Refining an antibody Fv against a CheY-like protein from Thermonema

The target was a CheY-like chemotaxis protein from Thermonema, or possibly one domain of it. Its sequence was: MSSFPLYCLIDDDEISNLISATIIQKVTNAQVVTFTRASEALEYLQHTERLPDAIFLDINMPEMNGWEFLEALETLPDAIKDMLQIYMLSSSIDIEDQRKAETYKRVKGYIAKPLSPDKMMTTVASS

The binder was an antibody Fv, which began as: VH: DVQLQESGPGLVKPSQSLSLTCTVTGYSIASVNDWNWIRQFPGNELEWMGYIITETRKKYNPSLKSRISITRDTSKNQFFLQLNPVTTEDTATYYCAREDDTYLVLEYWGQGTLVTVSA VL: DIKMTQSPSLMSASPGEKVTMTCSASSSKNLGYWYQQKPRSSPKPWIYLTSNLASGVPARFSGSGSGTSYSLTISSMEAEDAATYYCQQLVVTITTFGAGTKLEIK

The two are predicted to dock like this:
């Protein structure tokens, strides 16, 4: 009857991923996949049979940060990258980070941590 | 501020239905929070029974699946537990509780109401 | 299925002793919590998200954990710390409690 939404969370903080996934699953009935390393998420995107309907992306991560992940996305096939919608989900309240996020075509919004049911409902409604 | 209070019969016969009310003051149950029922058995073991957020967003402990129903009445600021049928193994203290919406801890609990299931 | 194993079930400590109690979760993908309960009272939040103290919890308490193992530690036992402590996990949307550790003062 319905395809439940599929969301992807990318954050090196496993607890943050679990909190966000729990909130998403309580208010949207979505399926959620999580990654603690941005490189693993990139590998997933190249091999999955179903792309996520949205990606929630942290900025500050070791090895590959959120900005480097966004740059790496541009090297993927058009069939993949043109389907992706990205929301930054970050503890950073720095206005320069918000402005930098706006320079990325695939970034649809900037959500300050912590995720909450209200913030998630607002994001879904604006689709 | 936020207070939760359980009410209902203290004695129920086996094979009948258990019905409890949680009355909430100082906060609207229409807000997007999990409104929970938890019970504590005579041996002090805690069991989470389920929650309601809205009429279409509920979750029940699988161990109770066909026996449990959680509903709400936002006009009275109350939510309800029904457990049917009951056995003597359902004798417990029943708590209602609100889960925090940020850290997901069961932050506010009622004082609890003892329900004895006995012939 | 989803289980938390809490140990010991009962322990005693003298004032000033270090106390540690443990929980073992059945899943490593979970959020961990601790509750304190005294007789004739409802449980109270004590530790949330593995290591954060709830409001009003004395600094002698700490929480830790990784993977499937969690612990609650009291650096120096006080008489008021005698209570039953429950660990709790949240896996996706399912909540499960440990059987409790009853802590008594010697």
């Amino acid at each position: 009857m319905s395809s439940f939404p599929l969301y992807c969370l990318i954050d090196d903080d496993e607890i943050s991923n679990l909190i966000s996934a729990t909130i998403i699953q309580k208010v949207t009935n979505a399926q959620v996949v999580t990654f603690t390393r941005a490189s693993e998420a990139l590998e997933y995107l190249q091999h999955t049979e179903r792309l996520p309907d949205a990606i929630f992306l942290d900025i500050n991560m070791p090895e590959m940060n959120g900005w480097e992940f966004l740059e790496a996305l541009e090297t993927l096939p058009d069939a993949i990258k043109d389907m992706l919608q990205i929301y930054m989900l970050s503890s950073s309240i720095d206005i320069e980070d918000q402005r930098k996020a706006e320079t990325y075509k695939r970034v649809k919004g900037y959500i300050a941590k912590p995720l909450s049911p209200d913030k998630m409902m607002t994001t879904v409604a604006s689709s | 501020d936020v207070q939760l209070q359980e009410s209902g019969p203290g004695l129920v016969k086996p094979s009948q239905s258990l019905s409890l009310t949680c009355t909430v003051t100082g906060y609207s149950i229409a807000s997007v929070n999990d409104w929970n029922w938890i019970r504590q058995f005579p041996g002090n073991e805690l069991e989470w029974m389920g929650y309601i957020i809205t009429e279409t967003r509920k979750k029940y402990n699988p161990s109770l699946k066909s026996r449990i129903s959680i509903t709400r009445d936002t006009s009275k600021n109350q939510f309800f537990l029904q457990l049917n049928p009951v056995t003597t193994e359902d004798t417990a203290t029943y708590y209602c509780a609100r889960e925090d919406d940020t850290y997901l801890v069961l932050e506010y609990w009622g004082q609890g109401t003892l329900v004895t299931v006995s012939a | 299925d989803i289980k938390m194993t809490q140990s010991p079930s009962l322990m005693s400590a003298s004032p000033g002793e270090k106390v540690t109690m443990t929980c073992s979760a059945s899943s490593s993908k979970n959020l961990g919590y601790w509750y304190q309960q005294k007789p004739r009272s409802s449980p109270k939040p004590w530790i949330y998200l593995t290591s954060n103290l709830a409001s009003g919890v004395p600094a002698r308490f700490s929480g830790s954990g990784s993977g499937t193992s969690y612990s609650l530690t009291i650096s120096s036992m006080e008489a008021e710390d005698a209570a039953t402590y429950y660990c709790q996990q949240l896996v996706v949307t399912i909540t499960t409690f440990g059987a409790g550790t009853k802590l008594e003062i010697k």

The site combined a helical stretch running from I15 to V27, the loop residues T28 and N29, and a second segment from P114 to M121 that passed from loop into helix. Below, binder residues carry H: for the heavy chain or L: for the light chain, and target residues have no prefix. Numbering is sequential along each chain and follows no antibody scheme.

In the starting complex, the light chain lay along I15, L18, I19, T22, Q25 and K26. The heavy chain surrounded K26, touched T22, I23 and V27, and reached across to P114 and P117. Each candidate was made from the best design so far, the incumbent, and compared with it. All structures and outcomes were computed, not measured.

The first candidate combined H:R57→T in CDR-H2 with L:L90→N in CDR-L3. Here the pair was predicted to keep binding steady. The threonine still lay against V27 but lacked the arginine's hydrogen bond to that residue's backbone, while the asparagine only grazed T22, where the leucine had packed. Nearby, H:Y51 and H:K59 gained hydrogen bonds to the backbone of K26 and Q25, respectively, and some packing shifted or disappeared. Gains may have offset losses, but the two changes could not be judged separately. The starting design remained the incumbent.

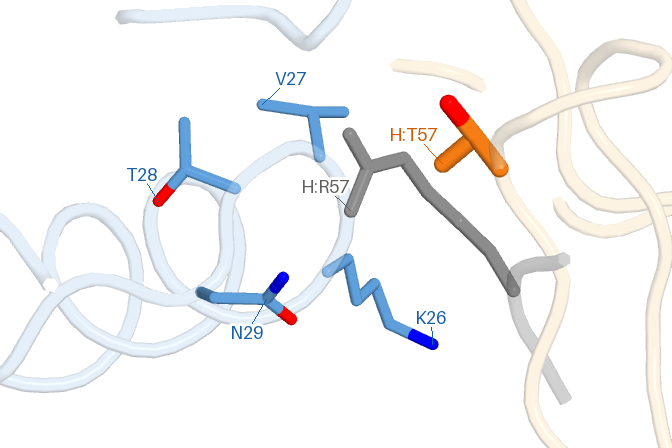
H:R57→T beside K26, V27, T28 and N29, with the old side chain in gray, the new one in orange and target residues in blue. Each close-up shows one of several predicted models, with close polar atoms joined by dashes; the description keeps to bonds found in a majority of the models.

The H:E99→S variant, set against the incumbent, was modelled as an equivalent binder. This CDR-H3 glutamate had formed a salt bridge with K26, whereas the short serine made no lasting contact with the target. H:Y103 picked up P114 and H:L104 picked up K26, while L:L90 lost T22. The bridge may have been dispensable because H:D34 offered the same lysine another negative charge. The change was not kept.

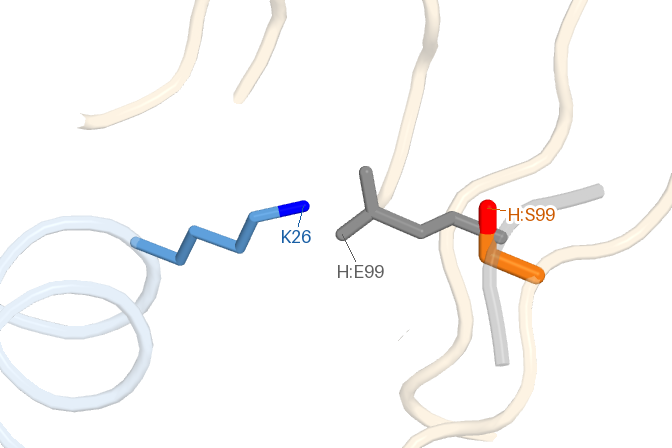
H:E99→S shown with the target's K26.

For H:T102→S in CDR-H3 together with L:L31→G in CDR-L1, predicted affinity went down. The serine still packed on P114, as the threonine had. The glycine, however, barely reached I15, where the leucine had covered I15, L18 and I19. Other light-chain contacts with T22 and K26 also lapsed, although H:Y103 gained P114. Uncovering that hydrophobic patch was the likelier cause, but neither change was tested alone. Both were dropped.

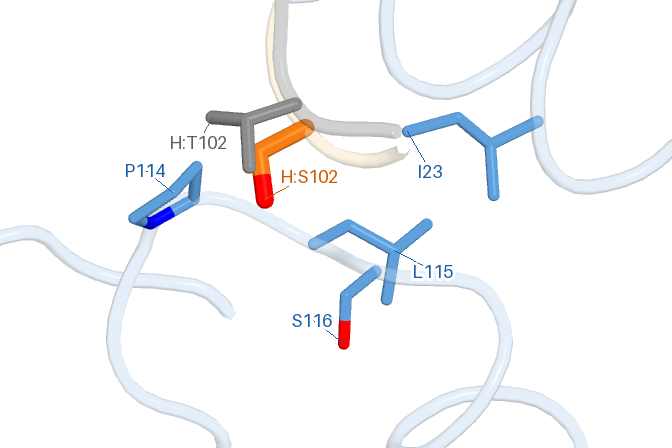
H:T102→S shown with I23, P114, L115 and S116.

Next, H:L104→V in CDR-H3 was predicted to lower binding sharply. The leucine had rested on T22 and I23, and with valine the complex could not be modelled with confidence, so there were no new contacts to interpret. Valine is also hydrophobic, but it is shorter and branches closer to the backbone, so it may have been unable to fill the same space. The leucine stayed.

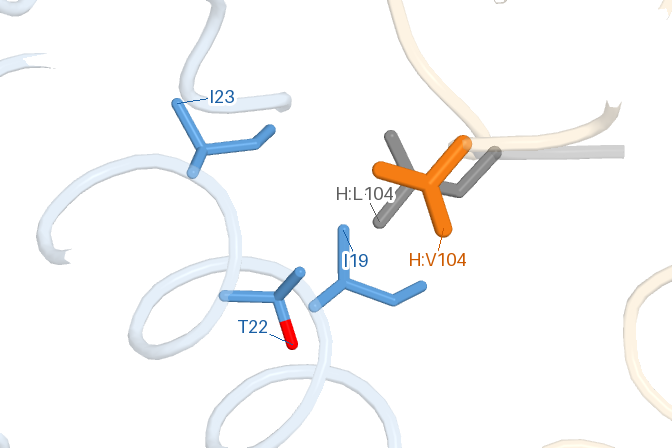
H:L104→V shown with I19, T22 and I23.

The H:L104→H variant was computed to be a far weaker binder than the incumbent. It too gave no reliable arrangement of the complex. Histidine has more reach than valine, but its ring is flat and polar. Taken together, the two results suggested that the surface at T22 and I23 called for both leucine's shape and its nonpolar character. The incumbent was unchanged.

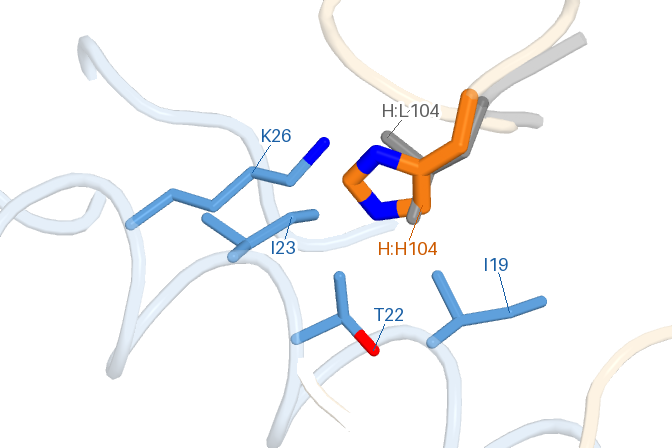
H:L104→H shown with I19, T22, I23 and K26.

With H:D101→P, also in CDR-H3, predicted affinity was flat. Both aspartate and proline packed on P117. Proline removes a charge and restricts the backbone, so its acceptance suggested that this contact depended little on the carboxylate and that the loop could accommodate the ring. The aspartate was retained.

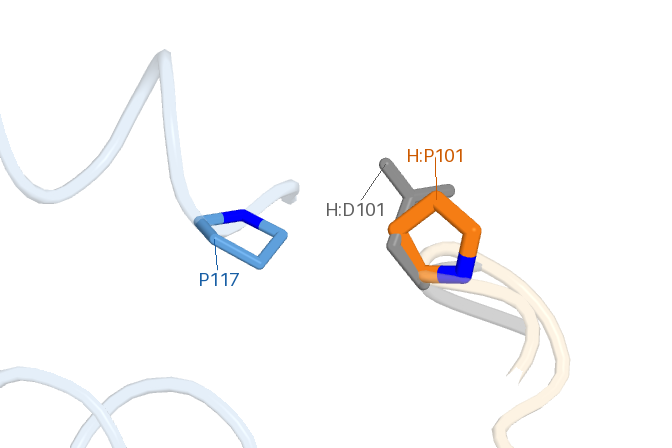
H:D101→P shown with P117.

In CDR-L3, L:V92→S raised predicted binding. The valine had packed on Q25, while the serine hardly touched it, so the contacts did not explain the gain. One possibility was that a small hydroxyl-bearing side chain suited the surroundings of a polar glutamine better than a branched hydrocarbon did. This candidate became the incumbent.

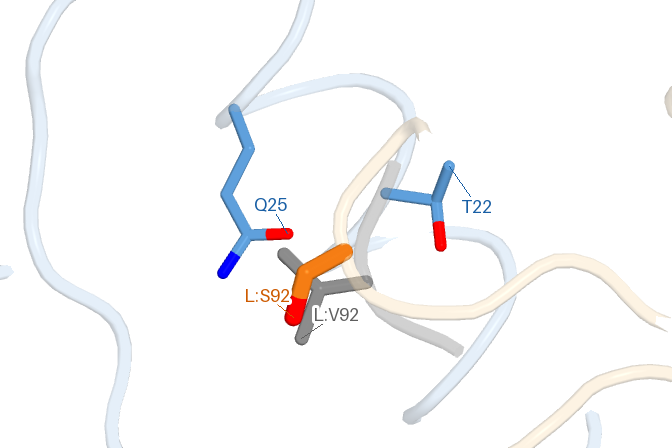
L:V92→S shown with T22 and Q25.

The neighboring L:T93→I variant, set against this new incumbent, was an equivalent binder in the prediction. Isoleucine packed on Q25 and K26 just as threonine had, and both residues branch at the first side-chain carbon. L:S92 also formed a hydrogen bond to Q25 and another, through its backbone, to T22. Those additions brought no evident advantage, and the change was set aside.

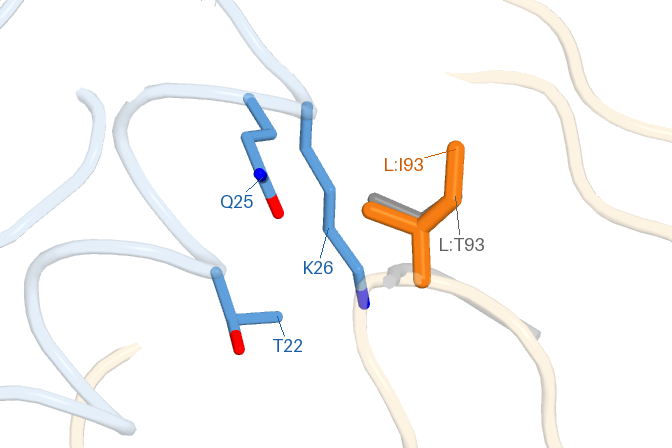
L:T93→I shown with T22, Q25 and K26.

For H:T102→Y, the affinity prediction was level. The larger ring kept the contact with P114 and extended to S116. H:V32 gained M121, but H:D101 lost P117, so the tyrosine seemed to redistribute packing across this segment without improving it overall. Threonine remained in place.

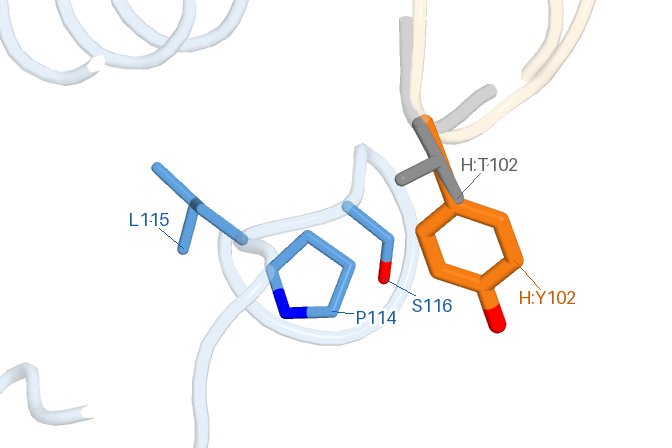
H:T102→Y shown with P114, L115 and S116.

In CDR-H1, H:D34→A was predicted to raise binding. The aspartate had packed against K26 and formed a salt bridge with it, whereas the alanine made only glancing contact. Lost contacts could not by themselves account for an improvement. Burying a carboxylate does, however, cost it its surrounding water, and with H:E99 available to pair with K26, a second acid may have cost more than it returned. The alanine joined L:S92 in the incumbent.

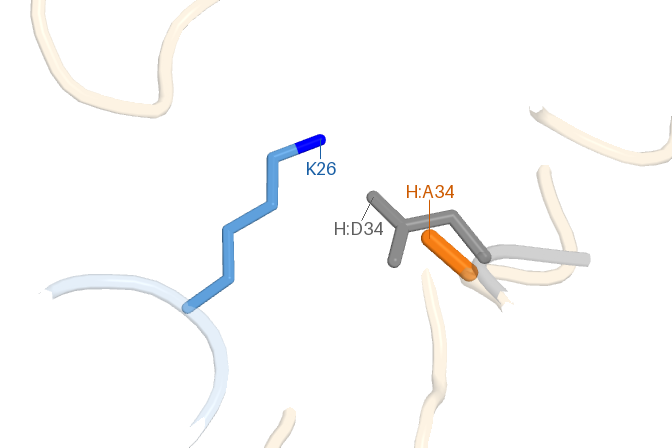
H:D34→A shown with K26.

The H:R57→N variant was modelled as binding about as well as the incumbent. In that design the arginine had packed on V27 and T28. The asparagine packed only on V27 but hydrogen-bonded to its backbone, and H:V32 gained a contact with M121. As with the earlier threonine, a smaller neutral residue was tolerated, suggesting that this edge of the site did not require a positive charge. The arginine was kept.

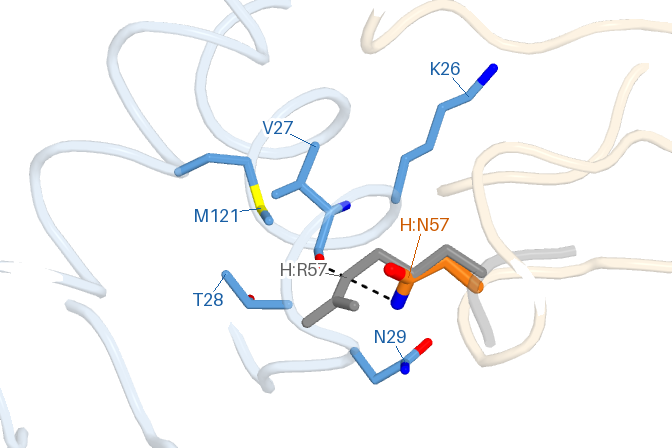
H:R57→N shown with K26, V27, T28, N29 and M121.

With H:V32→M in CDR-H1 and H:Y103→T in CDR-H3, predicted affinity went up. The valine had packed on P117 and D118, while the methionine packed on P117 and V27, trading an acidic neighbor for a hydrophobic one and spanning the two segments of the site. Neither tyrosine nor threonine at H:103 held a consistent target contact. H:T102 gained S116, and L:L31 lost I15. The long, flexible methionine offered a plausible explanation, but the threonine could have helped indirectly by altering its loop, so the credit belonged to the pair. Both changes were carried forward.

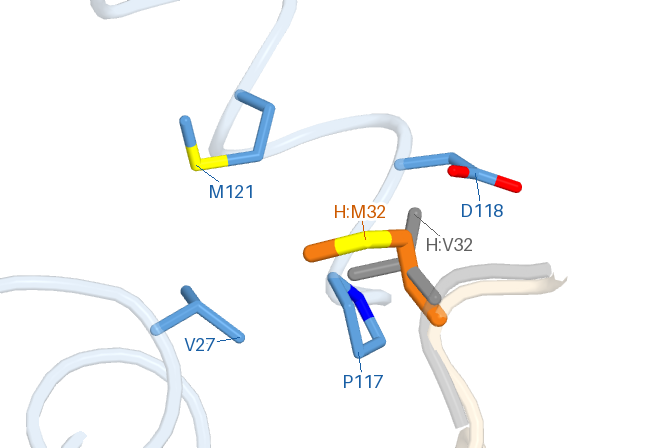
H:V32→M shown with V27, P117, D118 and M121.

H:T102→Y was then tried on this updated incumbent, where it was predicted to lower binding. Threonine now reached both P114 and S116, and tyrosine touched the same residues, leaving the decline unexplained by the contacts. The same change had been neutral before H:A34, H:M32 and H:T103 arrived, so those substitutions may have left the loop less able to accommodate a large ring. The change was rejected.

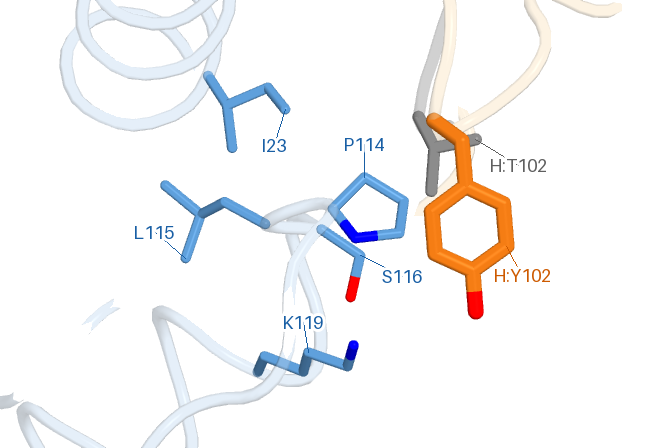
H:T102→Y shown with I23, P114, L115, S116 and K119.

The L:T93→I variant was also revisited, and its computed binding matched the incumbent's. Either side chain again packed on Q25 and K26. Across both backgrounds, exchanging the hydroxyl for more hydrocarbon seemed to matter little at this position. The threonine stayed.

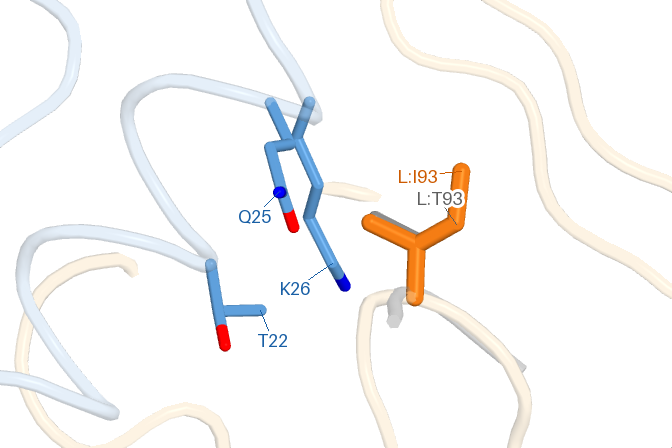
L:T93→I in the updated Fv, shown with T22, Q25 and K26.

The best design overall therefore carried L:V92→S, H:D34→A, H:V32→M and H:Y103→T. It was predicted to bind far better than the starting Fv, and its interface was modelled with confidence. Its sequence was: VH: DVQLQESGPGLVKPSQSLSLTCTVTGYSIASMNAWNWIRQFPGNELEWMGYIITETRKKYNPSLKSRISITRDTSKNQFFLQLNPVTTEDTATYYCAREDDTTLVLEYWGQGTLVTVSA VL: DIKMTQSPSLMSASPGEKVTMTCSASSSKNLGYWYQQKPRSSPKPWIYLTSNLASGVPARFSGSGSGTSYSLTISSMEAEDAATYYCQQLVSTITTFGAGTKLEIK

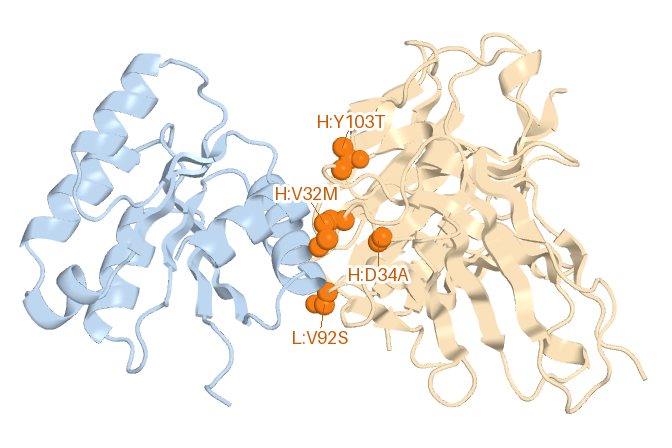
The whole final complex, with the target in pale blue, the binder in pale orange and the side chains that differ from the start as orange spheres.

For this target, the predictions favored nonpolar coverage of the helix from I15 to I23. Leucine at H:104, against T22 and I23, was the clearest requirement. L:L31 on L18 and I19 also appeared worth preserving, although that evidence came from a paired change. L:L49 covered I15 and I19 but was never varied. Around K26, the favored arrangement was one acidic partner, H:E99, with packing from H:Y51 and H:I53 and a small neutral residue at H:34. Removing both acids was not tested.

Elsewhere, the predictions preferred a small polar side chain at L:92 near Q25, a compact threonine at H:102 against P114 and S116, and a methionine at H:32 spanning V27 and P117, accompanied by threonine at H:103. H:57, H:101 and L:93 tolerated the alternatives tried. The choices to avoid were a shorter or polar residue at H:104, a bulky ring at H:102 in the refined loop, a second acid at H:34 and, probably, the loss of the side chain at L:31.